# Side-chain swaps in a nanobody against a HicA toxin

Our target was an addiction module toxin of the HicA family: MTKLPVVSGKDVIKALNRAGFYIHHQKGSHVTLRKKEDVKVRVVVPLHRVIKRGTLRSIIKDAGLSVEEFIELLRG

Here is the starting nanobody, numbered sequentially along its chain: EVQLVESGGGVVQPGGSLRLSCAASGFTVSPAIMYWYRQAAGIERELIASIAADGRLMYVDSVKGRFTISRDNSENTMYLQMNSLRAEDTGLYYCTALVDPADPSNPFGAQLYWGQGTLVTVSS

Co-folded model of the target and the binder:
């Protein structure tokens, strides 16, 4: 079973950019990303130095990714 | 003291061209993730183009083939070349960047910075 990594908000955004997401807008310390080919898909990412494990799990699920896929995107 | 300053906006006729500049200070444009957005009156801000840290480019369909994003490291500036302009391209154009803290020992995470915008008006 693959463990969730310790990552920052920027790390998450870099990984999601590789999956076809991009920053749409910002609200406070949070950014909303949308997927180019399906703008209905949206993910909210806090710009924190360390993303809490539960939040990261929700982000990965909302992005439609497995944990393994997300880790591969982090590695680039 | 990260700053982004847009310039190059103005009034042009349909079919005309403009080149927008996004001058950066406090970080280096080449490794940053940077975006161009525009906002027409009464509409929410929309992404139009981006350039990833590795140089990968993205354009939304409405500008693809007409707009070109680029960077000039010697000027520390990102550009948006806009050709074949249409009335629908009228709006306030913003650049933005996702930037790590300048000091790598800084405990705070990255921040998203926005410029104040430059106005593009396409009028017949």
């Amino acid at each position: 079973m693959t463990k969730l990594p310790v990552v920052s908000g920027k790390d998450v955004i870099k990984a999601l950019n590789r999956a076809g997401f991009y920053i749409h807008h910002q609200k406070g310390s949070h950014v909303t990303l949308r997927k180019k080919e399906d703008v209905k898909v949206r993910v909210v990412v806090p710009l924190h130095r360390v993303i809490k494990r539960g939040t990261l799990r929700s982000i990965i699920k909302d992005a439609g990714l497995s944990v393994e896929e997300f880790i591969e995107l982090l590695r680039g | 003291e990260v700053q982004l300053v847009e310039s190059g906006g103005g009034v042009v006729q349909p079919g005309g061209s403009l080149r927008l500049s996004c001058a950066a200070s406090g970080f280096t444009v080449s490794p940053a993730i940077m975006y161009w957005y525009r906002q027409a009156a009464g509409i929410e801000r929309e992404l139009i183009a981006s350039i990833a840290a590795d140089g990968r480019l993205m354009y939304v369909d409405s500008v693809k083939g007409r707009f070109t994003i680029s960077r000039d490291n010697s000027e520390n500036t990102m550009y948006l070349q806009m050709n074949s302009l249409r009335a629908e391209d009228t709006g306030l154009y913003y650049c933005t960047a996702l930037v790590d803290p300048a000091d790598p020992s800084n405990p705070f995470g990255a921040q998203l910075y926005w410029g104040q915008g430059t106005l593009v008006t396409v009028s017949s």

Nothing here was measured: every structure and every effect on binding is a computed prediction.

## Trial 1: N106D

We began in the binder's CDR3, where N106 made a backbone hydrogen bond to the target's R49. With aspartate there, the predicted call was reduced binding.

The variant could not be placed reliably on the target. You might expect an acid to suit a nearby arginine, and the contacts did not explain why it fared worse. The starting design remained our reference, the best design so far.

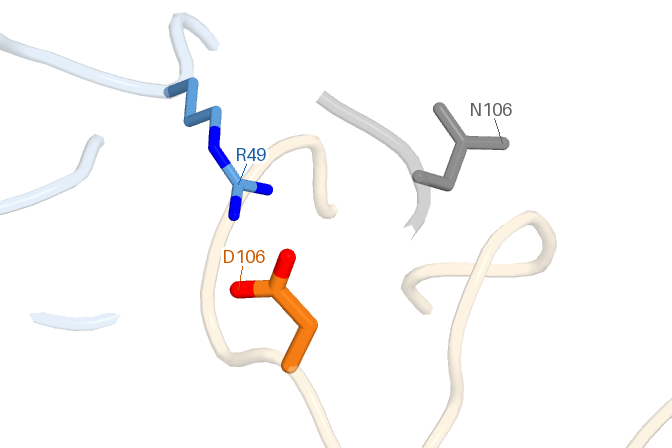
N106D beside target R49, with the variant laid onto the earlier pose; old side chains are gray, new ones orange and target residues blue. Throughout, dashed lines are the polar contacts of just the one model drawn; the description keeps to bonds found in a majority of the models.

## Trial 2: F108L

Two residues along, the binder's F108 also hydrogen-bonded to target R49 through its backbone. Swapping it for leucine improved predicted affinity, and this variant became the reference.

L108 rested against target L47. Elsewhere, binder Y35 gained a hydrogen bond to target N17, and binder G109 paired backbones with target L47. Perhaps the smaller hydrophobic side chain let the loop settle closer.

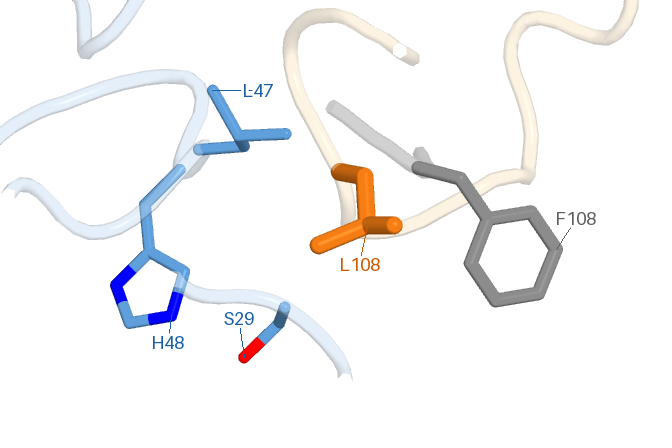
F108L with target S29, L47 and H48, the old binder laid onto the new pose.

## Trial 3: Q111H

Let's talk about Q111H, at a CDR3 glutamine that only grazed target L47. It hurt predicted binding, so we kept the reference.

No dependable pose emerged. A rigid ring may have fitted the loop less well than a flexible amide, but so faint a contact explained little.

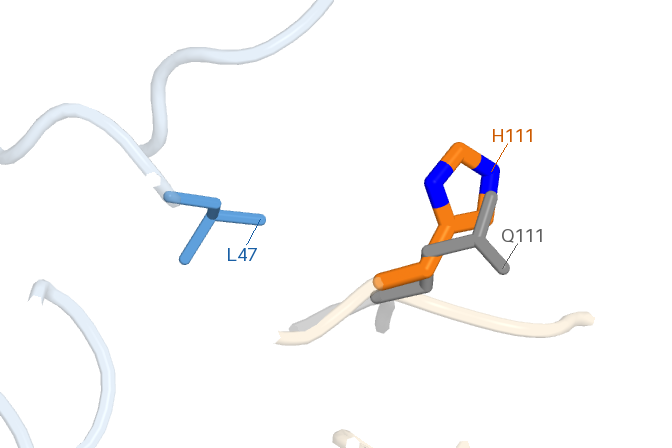
Q111H beside target L47.

## Trial 4: Y59H

Over in CDR2, Y59 made a backbone hydrogen bond to target K36. The Y59H variant showed essentially unchanged predicted binding and was not carried forward.

Histidine merely brushed that lysine, which suggested that the original bond had contributed little.

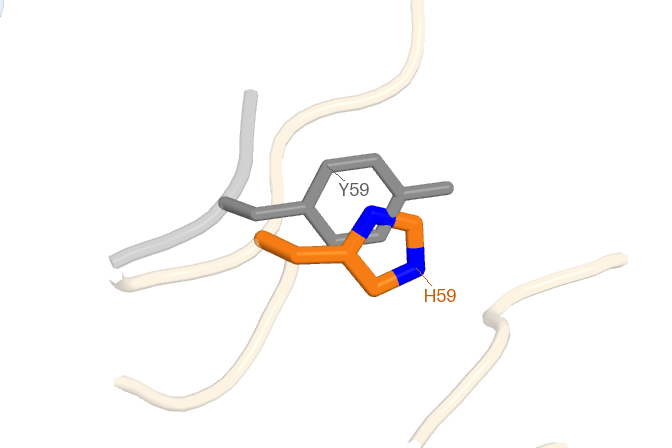
Y59H, with no target residue near enough to be drawn.

## Trial 5: G109Y

Back in CDR3, tyrosine replaced G109, whose backbone bonded to that of target L47. The verdict on predicted affinity was a steep decline from the reference, which we retained.

The complex had no trustworthy pose. Glycine takes little room and permits unusual backbone angles, and a bulky ring probably interfered with one or both advantages.

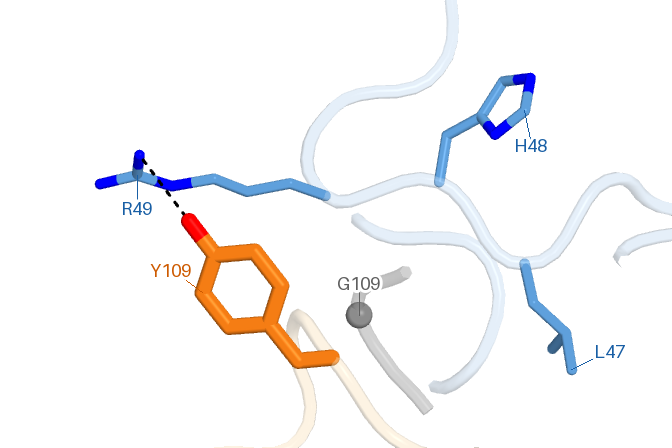
G109Y with target L47, H48 and R49.

## Trial 6: P107Y and A110L

Here two CDR3 swaps came together. P107 lightly touched target H48 and R49, while A110 lay against target K10. When P107Y and A110L entered the reference, predicted binding fell sharply, and neither was kept.

The variant's placement was uncertain. Losing proline's rigidity or crowding the loop could have been responsible, but we could not blame either swap alone.

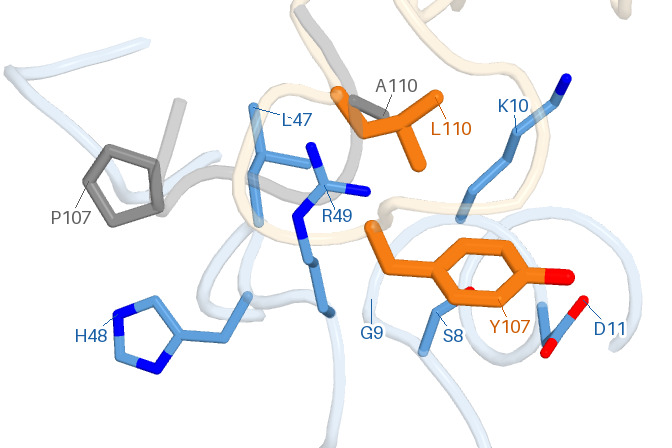
P107Y and A110L laid onto the earlier pose, near target residues including K10, L47, H48 and R49.

## Trial 7: P31D and A53D

Next, aspartates replaced P31 in CDR1 and A53 in CDR2, neither of which had held a consistent contact with the target. The predicted call was greatly enhanced binding, and both swaps joined the reference.

D31 made a backbone hydrogen bond to target K10, and D53 formed salt bridges with target K10 and K14. Binder A52 also settled against the latter. These lysines sat a helical turn apart, so negative charge plausibly complemented a positive patch, although the credit belonged to the pair of swaps.

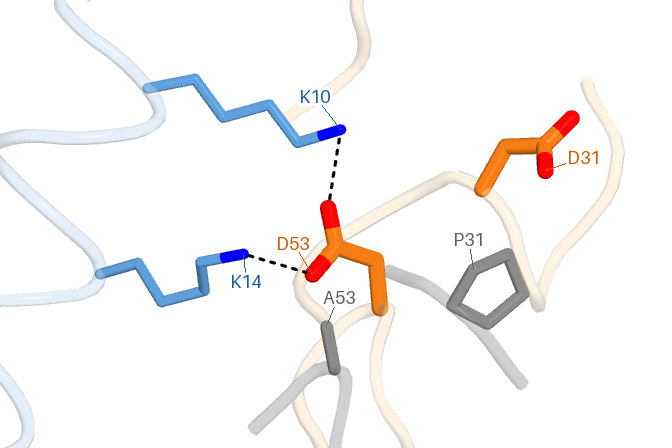
P31D and A53D with target K10 and K14.

## Trial 8: L57T and N106S

L57 in CDR2 had no lasting target contact, and N106 in CDR3 still had its backbone bond to target R49. Together, L57T and N106S left predicted affinity about where it was, so the reference stood.

T57 likewise found no steady partner, and S106 preserved the bond. That made chemical sense, since a backbone contact can survive a change of side chain.

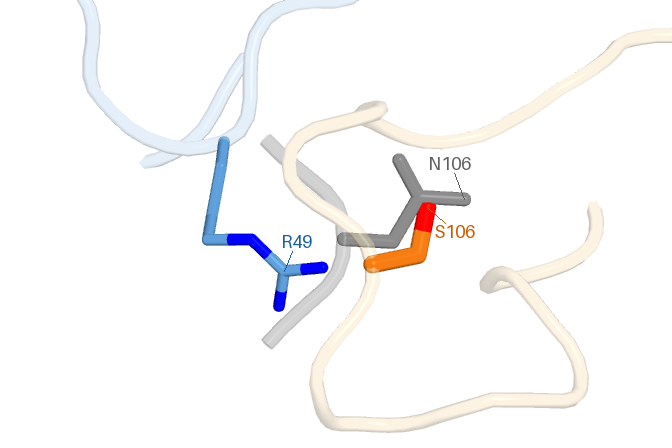
N106S beside target R49.

## Trial 9: I33L

Now consider I33L, in CDR1, where isoleucine leaned on target K10 and K14. It helped predicted binding and was carried forward.

Leucine touched the same lysines, while binder A52 lost its contact with target K14. The contacts alone did not explain the gain. Possibly, moving the side chain's branch point gave a better fit against the lysines' hydrocarbon stems.

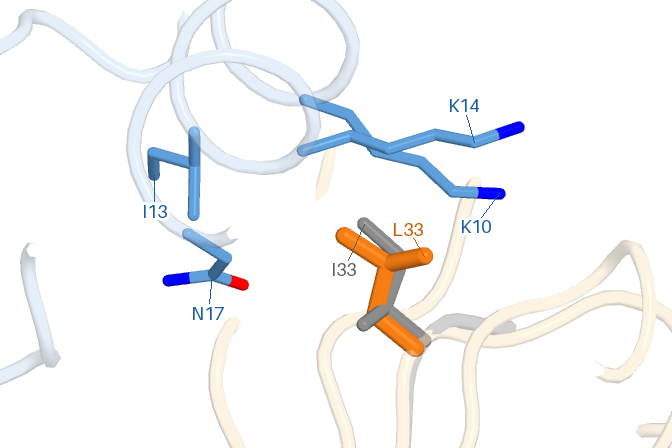
I33L with target K10, I13, K14 and N17.

## Trial 10: N106R

We returned to binder N106 and its backbone bond to target R49, this time with arginine. The variant showed about the same predicted binding, and the reference kept asparagine.

R106 held that bond, as serine had. Even a positive charge was tolerated, presumably because the backbone did the work, which left aspartate an unexplained exception.

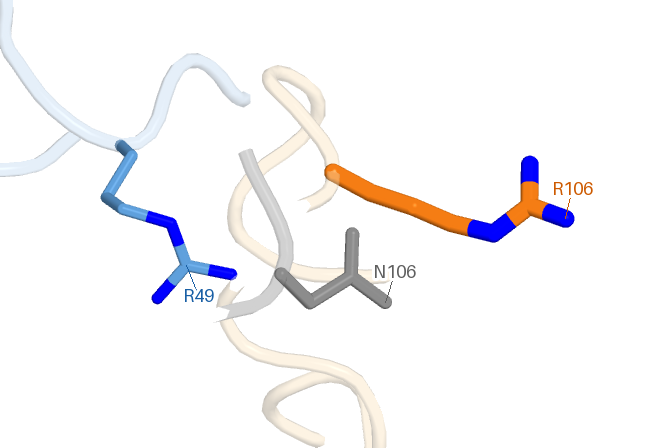
N106R beside target R49.

## Trial 11: L33T

Threonine then replaced the binder's L33, which rested on target K10 and K14. For predicted affinity, this meant a large drop from the reference, so leucine stayed.

T33 only skimmed target K14. Binder D31 lost its bond to target K10, and binder R56 lost its hydrogen bond and packing with target G76. A new salt bridge from binder E44 to target R34 did not compensate. Compared with leucine and isoleucine, threonine was probably too short and polar to cover the lysine stems.

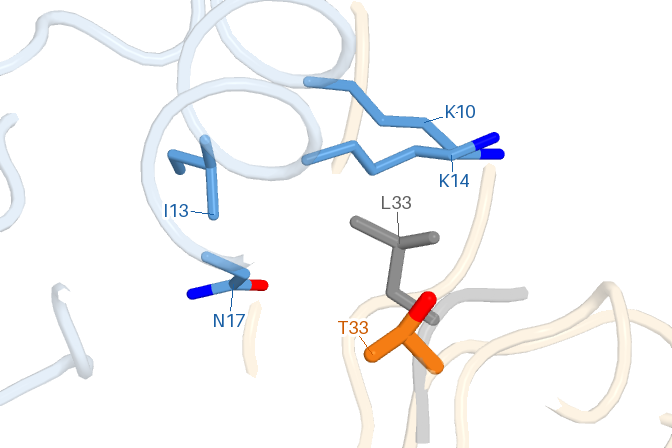
L33T with target K10, I13, K14 and N17.

## Trial 12: D100E

In CDR3, D100 both packed against target K10 and formed a salt bridge with it. When D100E was introduced, predicted binding held roughly steady, and the swap was set aside.

The longer glutamate kept the packing but not the bridge, and binder P104 lost a backbone bond to target R49. Apparently neither interaction was indispensable here.

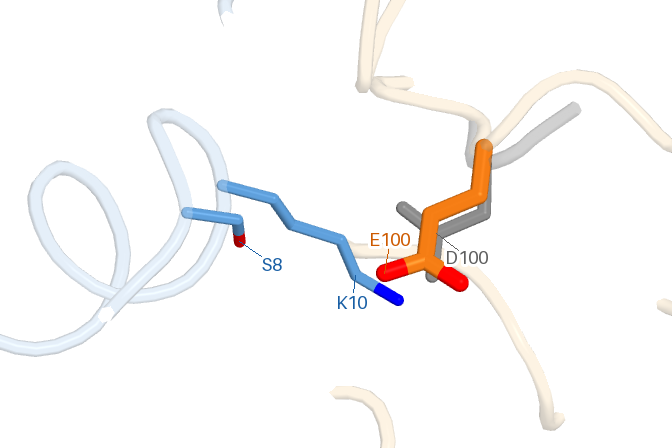
D100E with target S8 and K10.

## Trial 13: A32P and G109L

Let's take A32P and G109L together. A32 in CDR1 just reached target K10, and G109 in CDR3 paired backbones with target L47. The combination badly hurt predicted binding and was dropped.

P32 had no stable contact, and L109 lay against target S8 and K10 without the backbone bond. Binder D31 and L33 both lost contacts with target K10, and L33 picked up target N17. Binder Y35 exchanged its bond to that asparagine for contacts with target Y22 and the I23 backbone. The interface seemed to have shifted. Given G109Y, losing glycine was a reasonable suspect, though proline may also have distorted CDR1.

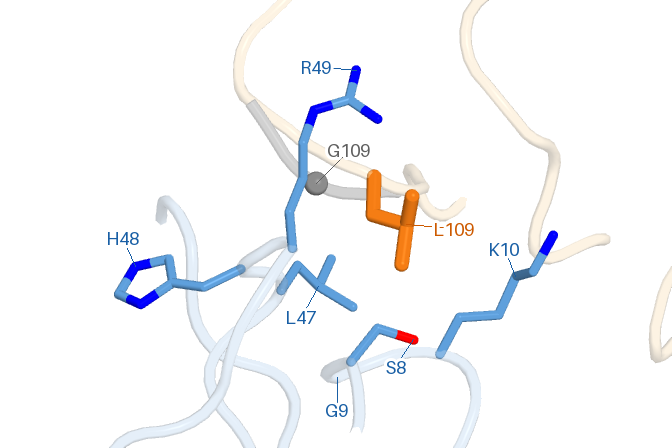
G109L among target residues including S8, K10 and L47.

## Trial 14: M58Y

M58, in CDR2, made only glancing contact with target N17 and K36. With tyrosine in its place, the prediction was reduced binding, and the reference stood.

Y58 found no regular partner. Binder D100 switched its salt bridge from target K10 to R49, and binder P104 lost its bond to that arginine. Binder V60 and A110 gained packing against target K36 and L47, respectively. The stiff ring may have nudged the nanobody into a less favorable position.

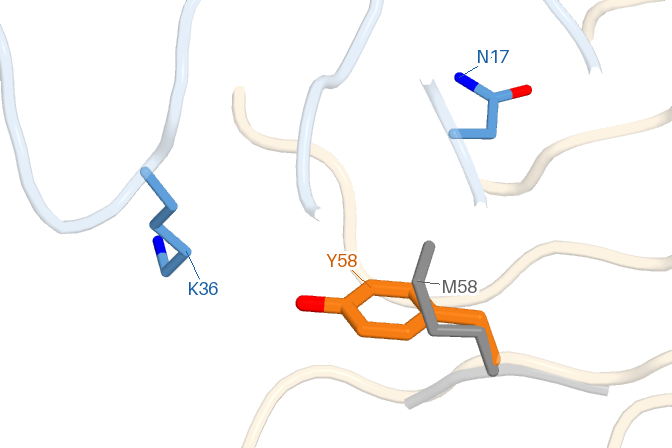
M58Y with target N17 and K36.

## Trial 15: A110F

At this point, A110 in CDR3 touched target K10 and shared a backbone hydrogen bond with target L47. Swapping in phenylalanine left predicted affinity much as it was, so alanine stayed.

F110 spread across target S8, K10, L47, H48 and R49 but lacked the backbone bond. Again, binder D100 moved its bridge from target K10 to R49, and binder P104 lost its bond there. Gains and losses may have cancelled: touching more residues need not mean better binding.

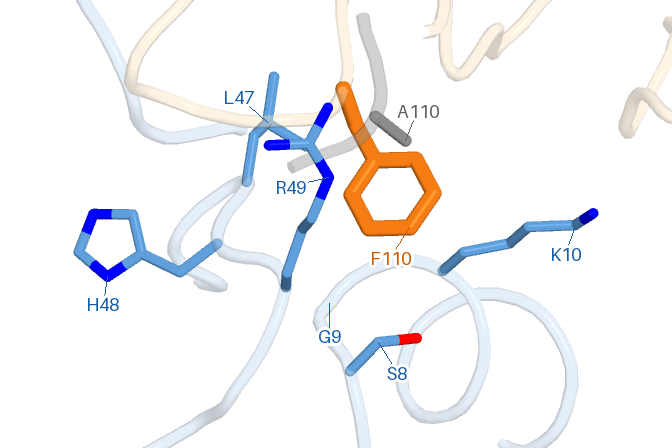
A110F among target residues including S8, K10, L47, H48 and R49.

## Trial 16: Y35L and D53P

Y35 in CDR1 hydrogen-bonded to target N17 and nestled against it and target I23. D53 in CDR2 bridged to target K10 and K14. The variant carrying Y35L and D53P showed greatly reduced predicted binding and was discarded.

No reliable pose was available. Leucine lacks the hydroxyl and proline lacks the charge, so two polar anchors were probably removed at once, with their separate costs unknown.

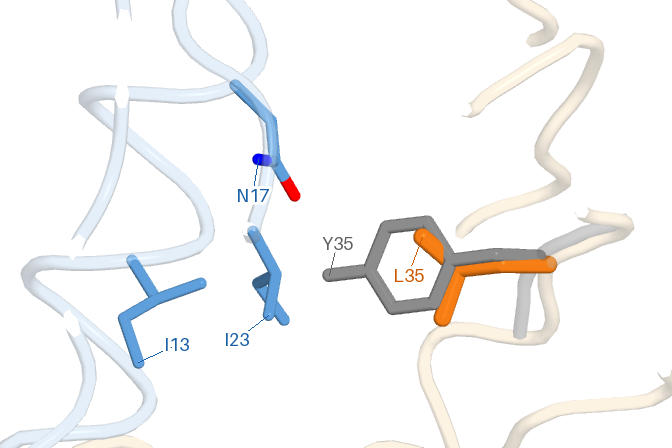
Y35L laid onto the earlier pose, with target I13, N17 and I23.

## Trial 17: P101V

Valine replaced P101, a CDR3 residue in marginal contact with target R49. Predicted affinity registered an improvement, and this variant became the reference.

V101 made a backbone hydrogen bond to that arginine. Binder D54 gained a salt bridge with target K14, and binder L108 gained packing against target S29 and L47. Meanwhile, binder R56 lost its packing with target G76, and binder P104 its bond to target R49. Releasing proline's constraint may have let the loop sit more comfortably.

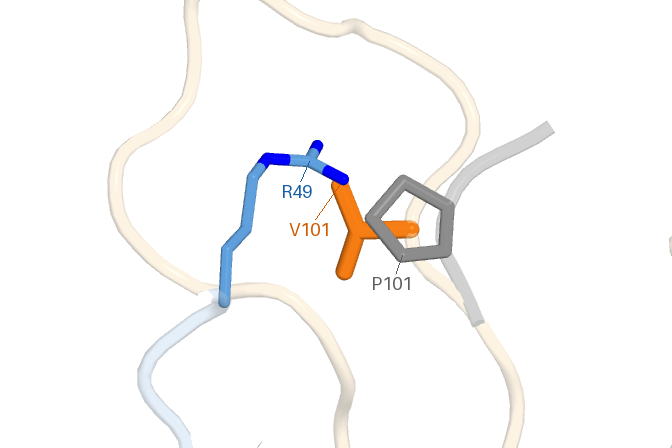
P101V beside target R49.

## Trial 18: Y35R

The binder's Y35 still bonded to target N17 and lay against both it and target I23. When arginine was introduced there, predicted binding declined steeply, and the reference kept tyrosine.

R35 retained the hydrogen bond and the contact with target I23, but neither it nor binder M58 now packed against target N17. Binder D54 lost its bridge to target K14, while binder E44 gained one to target R34. The hydrogen bond alone seemed insufficient. The ring's shape probably mattered, and positive charge may have been unwelcome near this basic helix.

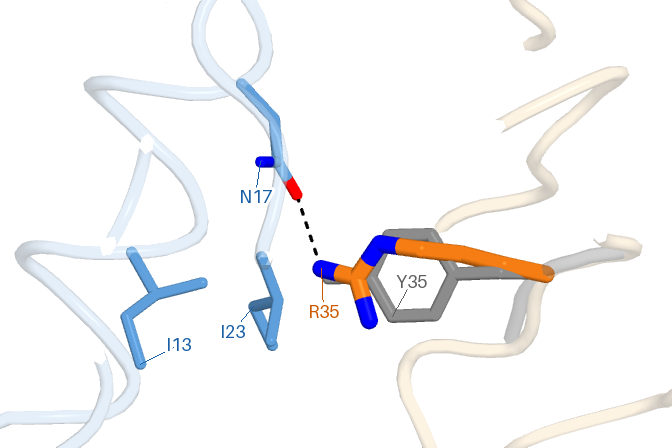
Y35R with target I13, N17 and I23.

## The overall best design

The best variant in the series carried P31D, I33L, A53D, P101V and F108L. Its predicted binding was far better than the start's, and its interface was modelled with confidence.

Here is its sequence: EVQLVESGGGVVQPGGSLRLSCAASGFTVSDALMYWYRQAAGIERELIASIADDGRLMYVDSVKGRFTISRDNSENTMYLQMNSLRAEDTGLYYCTALVDVADPSNPLGAQLYWGQGTLVTVSS

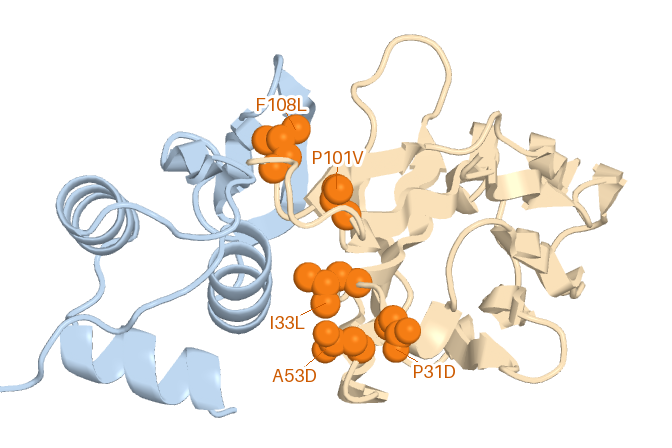
The whole final complex, with the target pale blue, the binder pale orange and side chains differing from the start as orange spheres.

So what did this target want? Along its helix bearing K10, K14 and R18, the predictions favored acidic residues beside hydrophobic packing. The binder's D31 and D53 helped as a pair, D54 and D100 supplied further salt bridges, and leucine suited position 33 best of those tried. Binder Y35 offered both a ring and a hydrogen bond at target N17. The binder's Y37, L47, L98 and L112 also lined the interface, though no swap tested them.

Around the target's L47 and R49, the predictions favored backbone hydrogen bonds from CDR3, with valine at 101, leucine at 108 and glycine at 109. Binder positions 59, 100 and 110 each tolerated a substitute without benefit, and 106 accepted serine or arginine.

As for what to avoid in the binder, the predictions argued most strongly against bulk at 109, a small polar residue at 33 and arginine at 35, along with the pairs P107Y with A110L, A32P with G109L, and Y35L with D53P. Less severely, they also disfavored M58Y, N106D and Q111H.